The target is a low molecular weight phosphatase family protein from Desulfobacca acetoxidans.

Target sequence: MTDGVLFICLGNSCRSIMAEALARQLFPDPLKVGSAGIRPLGFIPDETLEVLVESGIATDGLWSKGLADVDLANFPLLVNLTDYPWEGIIPADFQGRLIEHPVIDPFGHPLAIYRQALEAVRRFISQELPPLLFTNFTN

Starting nanobody, numbered sequentially along its chain: QVQLQESGGGLVQPGGSLRLSCAASGSSISQSHVGWYRQAPGKQREPVAISLVNGRTAYAEPVKGRFTISRDNAQNKVYLQMNSLKPEDTAVYYCWLLNVEELYSSWGQGTQVTVSS

Predicted starting complex, target first:
Amino acid sequence: MTDGVLFICLGNSCRSIMAEALARQLFPDPLKVGSAGIRPLGFIPDETLEVLVESGIATDGLWSKGLADVDLANFPLLVNLTDYPWEGIIPADFQGRLIEHPVIDPFGHPLAIYRQALEAVRRFISQELPPLLFTNFTN
Amino acid sequence: QVQLQESGGGLVQPGGSLRLSCAASGSSISQSHVGWYRQAPGKQREPVAISLVNGRTAYAEPVKGRFTISRDNAQNKVYLQMNSLKPEDTAVYYCWLLNVEELYSSWGQGTQVTVSS
Repeated sequence: MTDGVLFICLGNSCRSIMAEALARQLFPDPLKVGSAGIRPLGFIPDETLEVLVESGIATDGLWSKGLADVDLANFPLLVNLTDYPWEGIIPADFQGRLIEHPVIDPFGHPLAIYRQALEAVRRFISQELPPLLFTNFTN
Repeated sequence: QVQLQESGGGLVQPGGSLRLSCAASGSSISQSHVGWYRQAPGKQREPVAISLVNGRTAYAEPVKGRFTISRDNAQNKVYLQMNSLKPEDTAVYYCWLLNVEELYSSWGQGTQVTVSS
């Protein structure tokens, strides 16, 4: 069983925060959910929180953090929301599953771009993530 | 929001079969992923099988080939056919639903399955 998922984006302020928030709401137990940034911004923009709230997604306990702030042993599934390759992002000896799902980076753009990023994250979390939580898939 | 009630659990000998049912009420399951989780004594709850809105299914490795999930959207029910049961399948089985339109999930109360001589 996959018992943890970590979402990674650049700043851990927009895309991976959105993903963590939504995954916590849809999979509260037993899945461990977290997020981290490659180069964490250190805060969450009001726009990120605004689009989560307007979509009915809880925001409690969210904060911007780096990969050094999380224990990767808790997360056998990693999801890279950037278009950066995995090389240099995580330890070479990481044994878990690596998933790439690039999402537009909304930081520094109008609120409408934050909504587009949230919609892309929502589609991934609600439609693509659930079968990944099982060890094998049937086609 | 939807409410889920499992049935069909019980005591069965190794190699036997059971069919679990999950009745949903309060909302249609047609726009939801539906599935089964289980929790064995002293272990974390784990996924067993899922039926996606788009018709695809997925199974956890220990049950693949032995268990079959199905759904009846018209009757608002989900089923788990469990064949070739083993003692390690002993657990409380939970019906689970993820509503992709309204963005919520829901759990049933669970039904006990015991596989023992």

Every structure and every verdict on binding here comes from computation, and nothing has been measured.

## Round 1: H33N+L103E

With H33N+L103E, the nanobody is predicted to bind the target far more loosely than the starting design, our running best. In that design, H33 in CDR1 hydrogen-bonds to the backbone of target S126 and rests against target P130, while L103 in CDR3 leans on target R122. You might expect a glutamate to pair with that arginine, but the variant cannot be placed reliably on the target, so we can't tell which change does the damage.

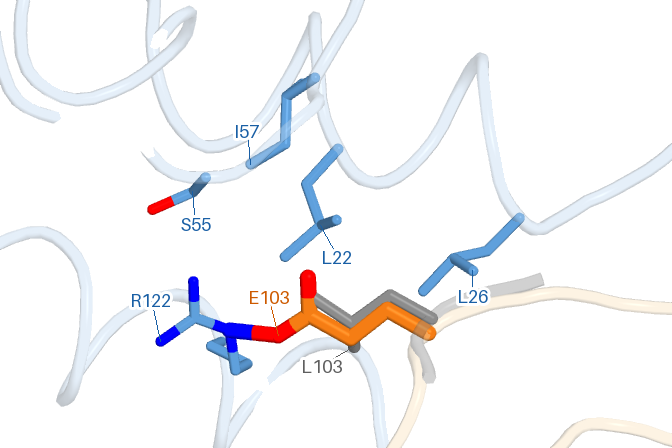
L103E is shown near target L22, L26 and R122, with the old side chain gray, the new one orange and the target's residues blue. The close-ups each come from a single predicted structure, whose polar contacts are dashed; the text follows the consensus of the predictions, so the two can differ.

## Round 2: H33F+Y59E

Predicted binding after H33F+Y59E is worse than that of the running best. Phenylalanine keeps the contact with target P130, but its ring has no nitrogen, and the hydrogen bond to target S126 disappears. In CDR2, Y59 only grazes target F134 and N136, and the glutamate grazes F137 and T138 instead. The missing bond is a plausible cause, though the two changes aren't separated.

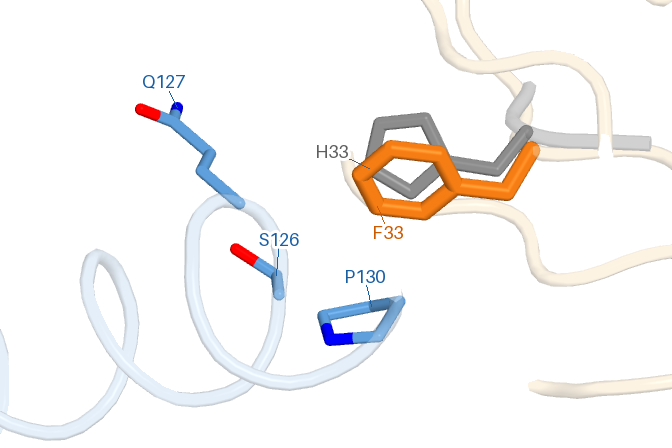
H33F is shown with target S126, Q127 and P130.

## Round 3: I50M+S105W

Introduced into the running best, I50M+S105W produces a large loss in predicted binding. Before the changes, I50 in CDR2 sits against target F134, and S105 in CDR3 hydrogen-bonds to the backbone of target L26. Afterward, no trustworthy complex emerges. Tryptophan may be too bulky for the serine's place, but the more flexible methionine could also contribute.

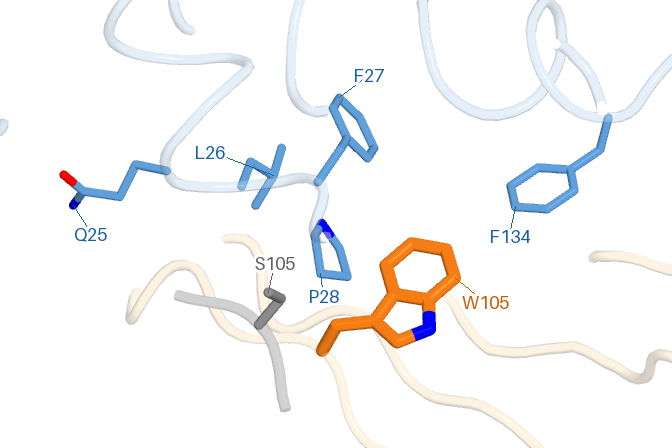
S105W is shown with target Q25, L26, F27, P28 and F134.

## Round 4: A58V+Y104W

Once A58V+Y104W is in the sequence, we expect higher affinity, and this variant becomes the running best. A58 in CDR2 hardly reaches target F134, whereas valine, with two more methyl groups, nestles against both P131 and F134. Position 104 in CDR3 just brushes target L26 with either ring. The added nonpolar contact makes valine the likelier contributor, although we never see it alone.

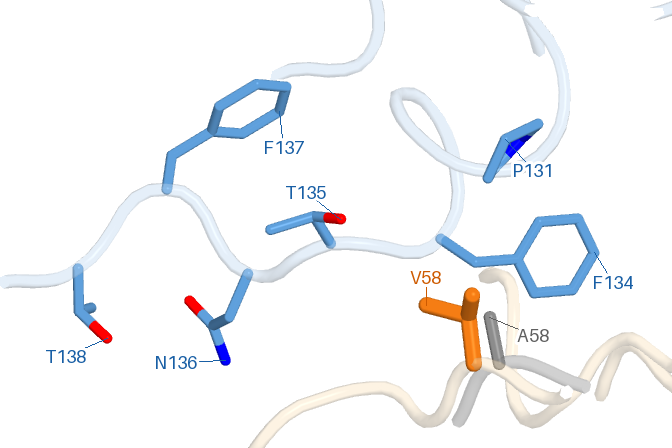
A58V is shown with target P131 and the stretch from F134 to T138.

## Round 5: L103W

Binding-wise, the L103W variant is predicted to be impaired, so we keep the leucine. In the running best, L103 touches target L26 and R122. Tryptophan stays with R122 but trades L26 for S126. Giving up a hydrophobic partner for a small polar one may be what costs it.

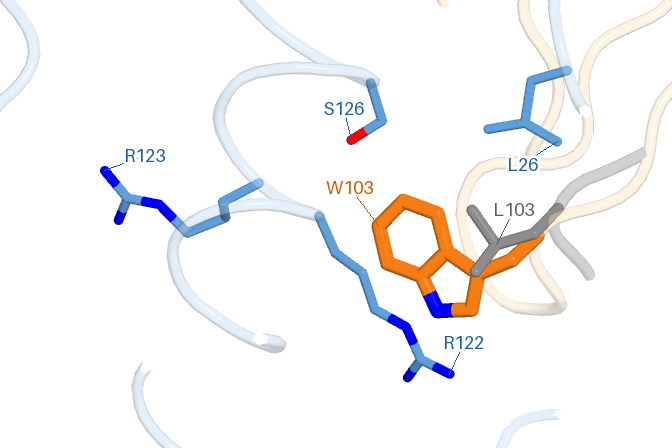
L103W is shown with target L26, R122, R123 and S126.

## Round 6: Y59T+W96I

Next comes Y59T+W96I, a large predicted improvement on the running best, and we carry both changes forward. Position 59 skims target F134 before and after. At the base of CDR3, W96 lies against target F27, while the smaller isoleucine meets P28 instead. Perhaps it lets the surfaces settle together better, though we can't divide the credit. Notice that the gain comes even as the binder's V100 loses its backbone hydrogen bond to target R122.

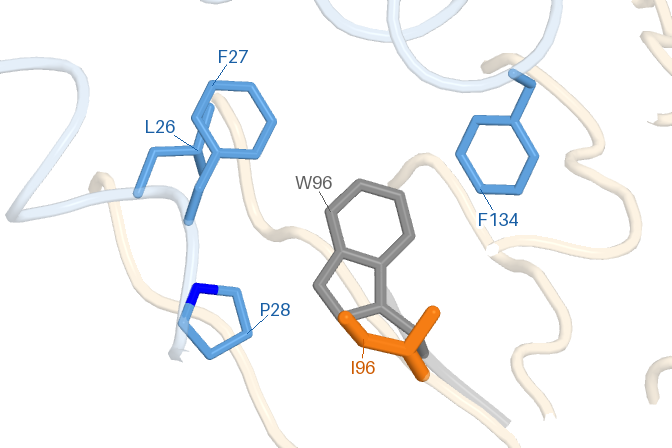
W96I is shown with target L26, F27, P28 and F134.

## Round 7: T59Y+V100P

With T59Y+V100P, the nanobody is modelled as binding much more loosely. The restored tyrosine makes the same faint contact with target F134 as threonine. V100 in CDR3 touches target L26 and S126, but proline keeps only S126. Proline also restricts the backbone and removes its amide hydrogen, which may disturb the loop. Still, part of the loss could come from reversing the change at 59.

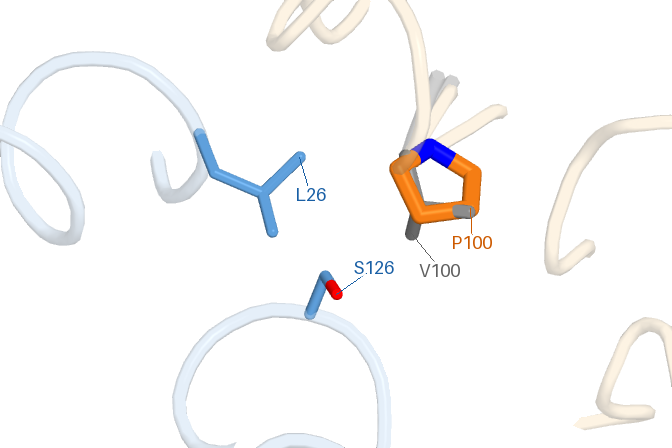
V100P is shown with target L26 and S126.

## Round 8: R56K+I96V

Binding after R56K+I96V is computed to be worse than that of the running best. R56 in CDR2 lightly touches target P131, and I96 rests on target P28. Neither shorter replacement holds a consistent contact, which suggests that reach matters at one or both sites. The binder's L103 gains a backbone hydrogen bond to target Q25, apparently too little to compensate.

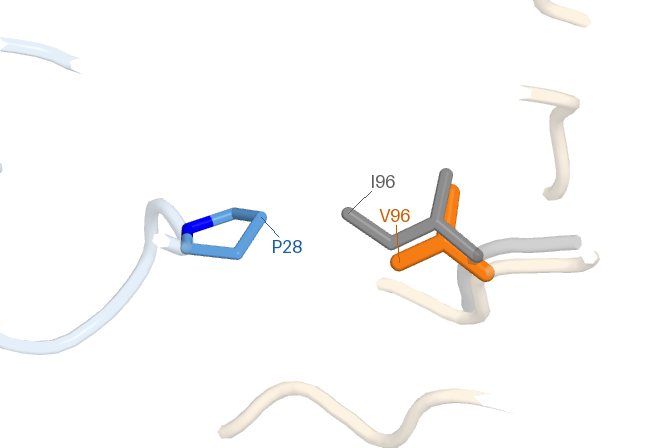
I96V is shown with target P28.

## Round 9: L98V

Introduced into the running best, L98V produces a steep drop in predicted binding. This CDR3 position contacts target L26 and F27 with either side chain, but its surroundings shift. The binder's I96 and W107 both leave target P28. Meanwhile, its Y37 picks up target P30, and its L103 gains target L22 and a backbone hydrogen bond to Q25. The shorter valine may draw the interface into a poorer arrangement, despite those new contacts.

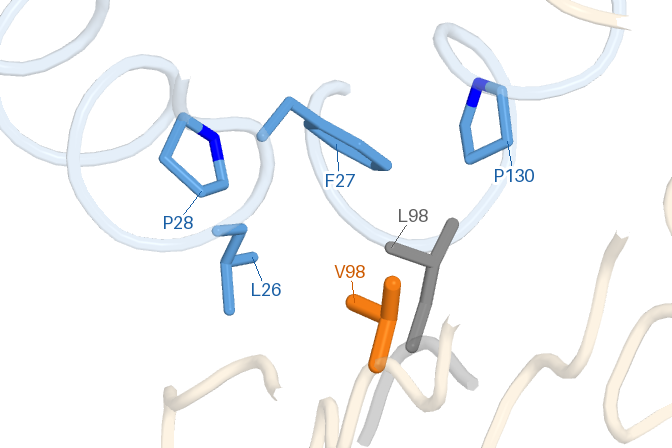
L98V is shown with target L26, F27, P28 and P130.

## Round 10: S105Q

Once S105Q is in the sequence, predicted affinity is far lower. The serine hydrogen-bonds to the backbone of target L26 and fits against P28. Glutamine keeps neither interaction and only skims target Q25 through P28. The binder's R45 also loses target P30, and its L98 loses target L26. Glutamine can donate hydrogen bonds too, so the likely trouble is its length: this spot seems to need a short donor.

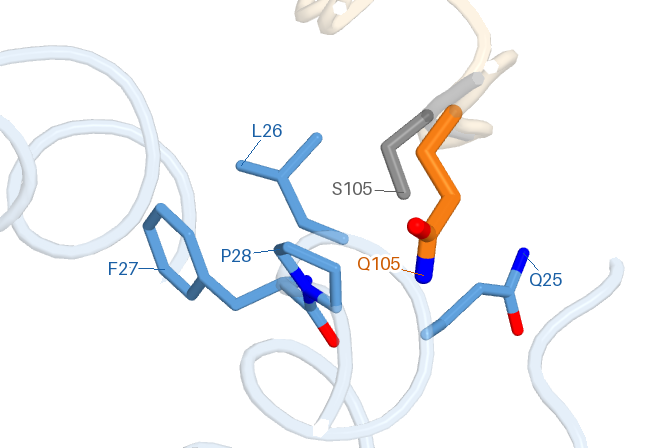
S105Q is shown with target Q25, L26, F27 and P28.

## Round 11: L52I+E101G

Binding-wise, L52I+E101G is expected to fall behind the running best. Position 52 in CDR2 meets target P131 as either isomer. In CDR3, E101 makes a backbone hydrogen bond to target R122, which fades to a slight touch with glycine. Glycine has the same backbone atoms, so its extra flexibility may be responsible, though the altered branching at 52 could also affect binding.

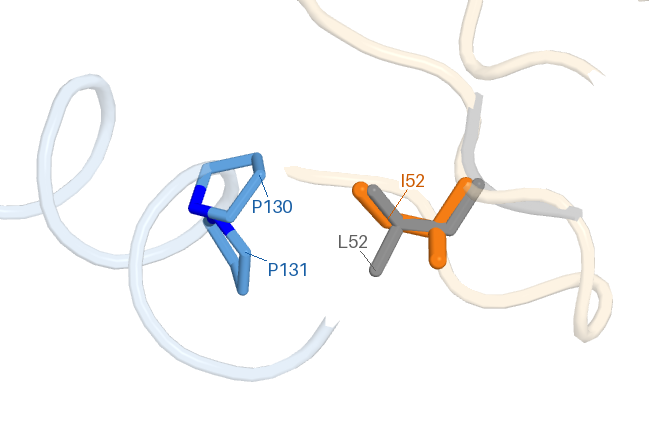
L52I is shown with target P130 and P131.

## Round 12: L98Y

Now take L98Y, a predicted improvement that becomes the running best. Tyrosine has the same partners as leucine, target L26 and F27, so the contacts alone don't explain the gain. A broad aromatic ring may cover that hydrophobic patch more fully. That would fit the order we have seen here: valine below leucine, and leucine below tyrosine.

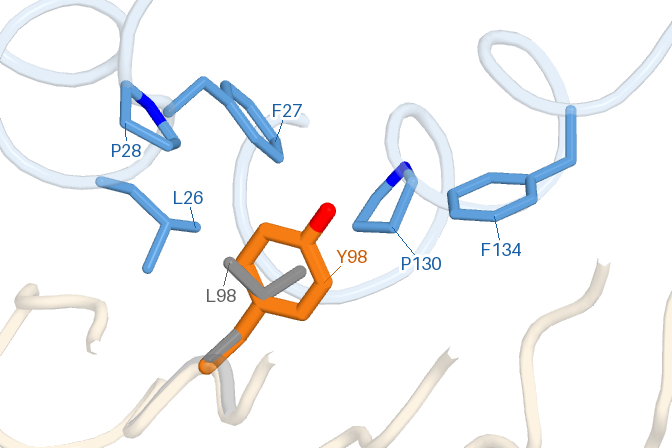
L98Y is shown with target L26, F27, P28, P130 and F134.

## Round 13: V100L+S105L

With V100L+S105L, the nanobody is predicted to hold the target far more loosely. In the running best, V100 sits against target S126, and S105 bonds to the backbone of target L26. The variant yields no dependable binding arrangement. Leucine's side chain cannot make the serine's hydrogen bond, and the result fits our other large replacements at 105, although V100L may share the blame.

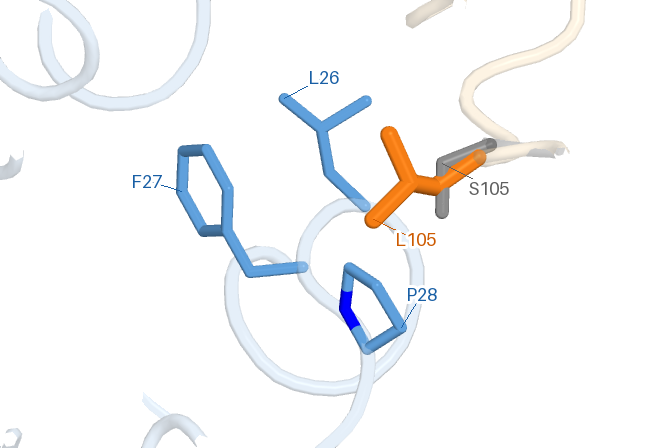
S105L is shown with target L26, F27 and P28, with the variant laid onto the earlier design's pose.

## Round 14: V58I+I96T

Predicted binding after V58I+I96T is much worse than that of the running best. Isoleucine at 58 retains target P131 and F134, but the smaller, polar threonine at 96 lets go of target P28. The binder's W107 slides from target P28 to P30, and its L103 leaves target L26. Backbone hydrogen bonds form from binder V100 to target R122 and from binder L103 to target Q25, yet they don't rescue the design. As in rounds 8 and 9, a loss coincides with position 96 leaving P28.

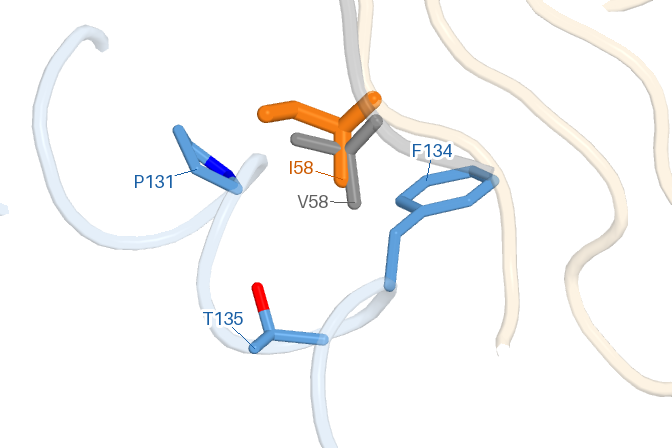
V58I, from the variant with I96T, is shown with target P131, F134 and T135.

## Round 15: V58I+I96L

Introduced into the running best, V58I+I96L produces a large computed loss in binding. V58 normally contacts target P131 and F134, and I96 contacts target P28, but this variant has no reliable placement to compare. Leucine is as large and nonpolar as isoleucine, so shape at 96 may matter. However, this round and the previous one share V58I, and crowding at 58 could contribute to both.

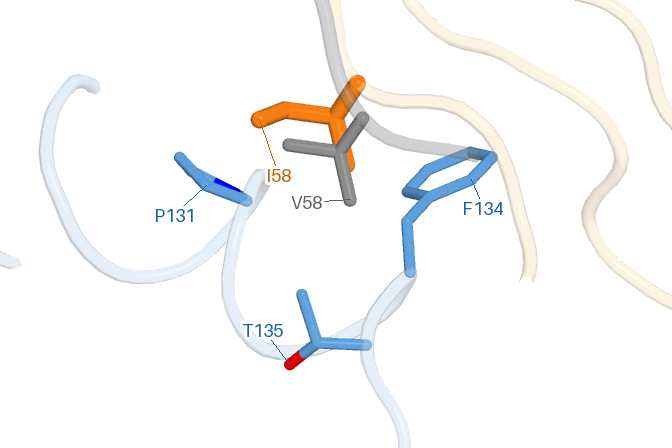
V58I, from the variant with I96L, is shown with target P131, F134 and T135.

## What the target wants

The best design overall comes from round 12. It carries A58V+Y59T+W96I+L98Y+Y104W and is predicted to bind far better than the start, with a confidently modelled interface.

Final sequence: QVQLQESGGGLVQPGGSLRLSCAASGSSISQSHVGWYRQAPGKQREPVAISLVNGRTVTAEPVKGRFTISRDNAQNKVYLQMNSLKPEDTAVYYCILYNVEELWSSWGQGTQVTVSS

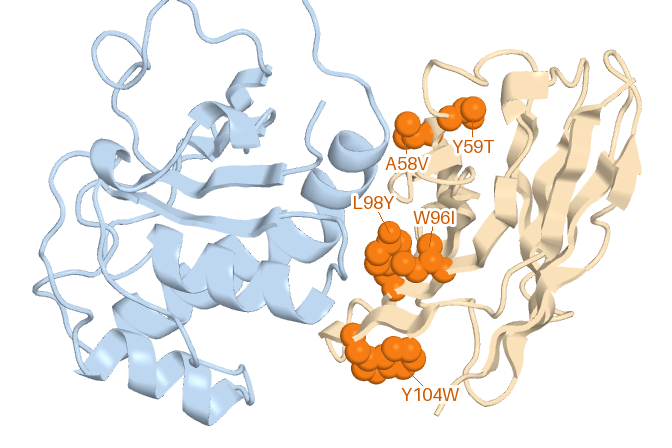
The whole final complex shows the target in pale blue, the binder in pale orange and the side chains that differ from the start as orange spheres.

The predictions favor well-fitted nonpolar contact on two target patches. At target L26, F27 and P28, they favor tyrosine at binder position 98, isoleucine at 96 and leucine at 103, with the framework's W107 also against P28. At target P131 and F134, they favor valine at binder position 58, supported by I50 and L52.

Around those patches, the favored designs keep three hydrogen bonds: binder S105 to the backbone of target L26, binder H33 to the backbone of target S126, and the backbone of binder E101 to target R122. Binder T59 and W104 arrive in improved pairs, but make little contact, and their own value is unresolved.

The clearest things to avoid, each predicted to hurt on its own, are shrinking binder position 98 to valine, enlarging 103 to tryptophan and lengthening 105 to glutamine. The paired changes add more tentative cautions against replacing H33, V58 or I96, and against proline at 100 or glycine at 101. Above all, the predictions favor keeping contact with target P28 and L26 over gaining extra backbone hydrogen bonds nearby.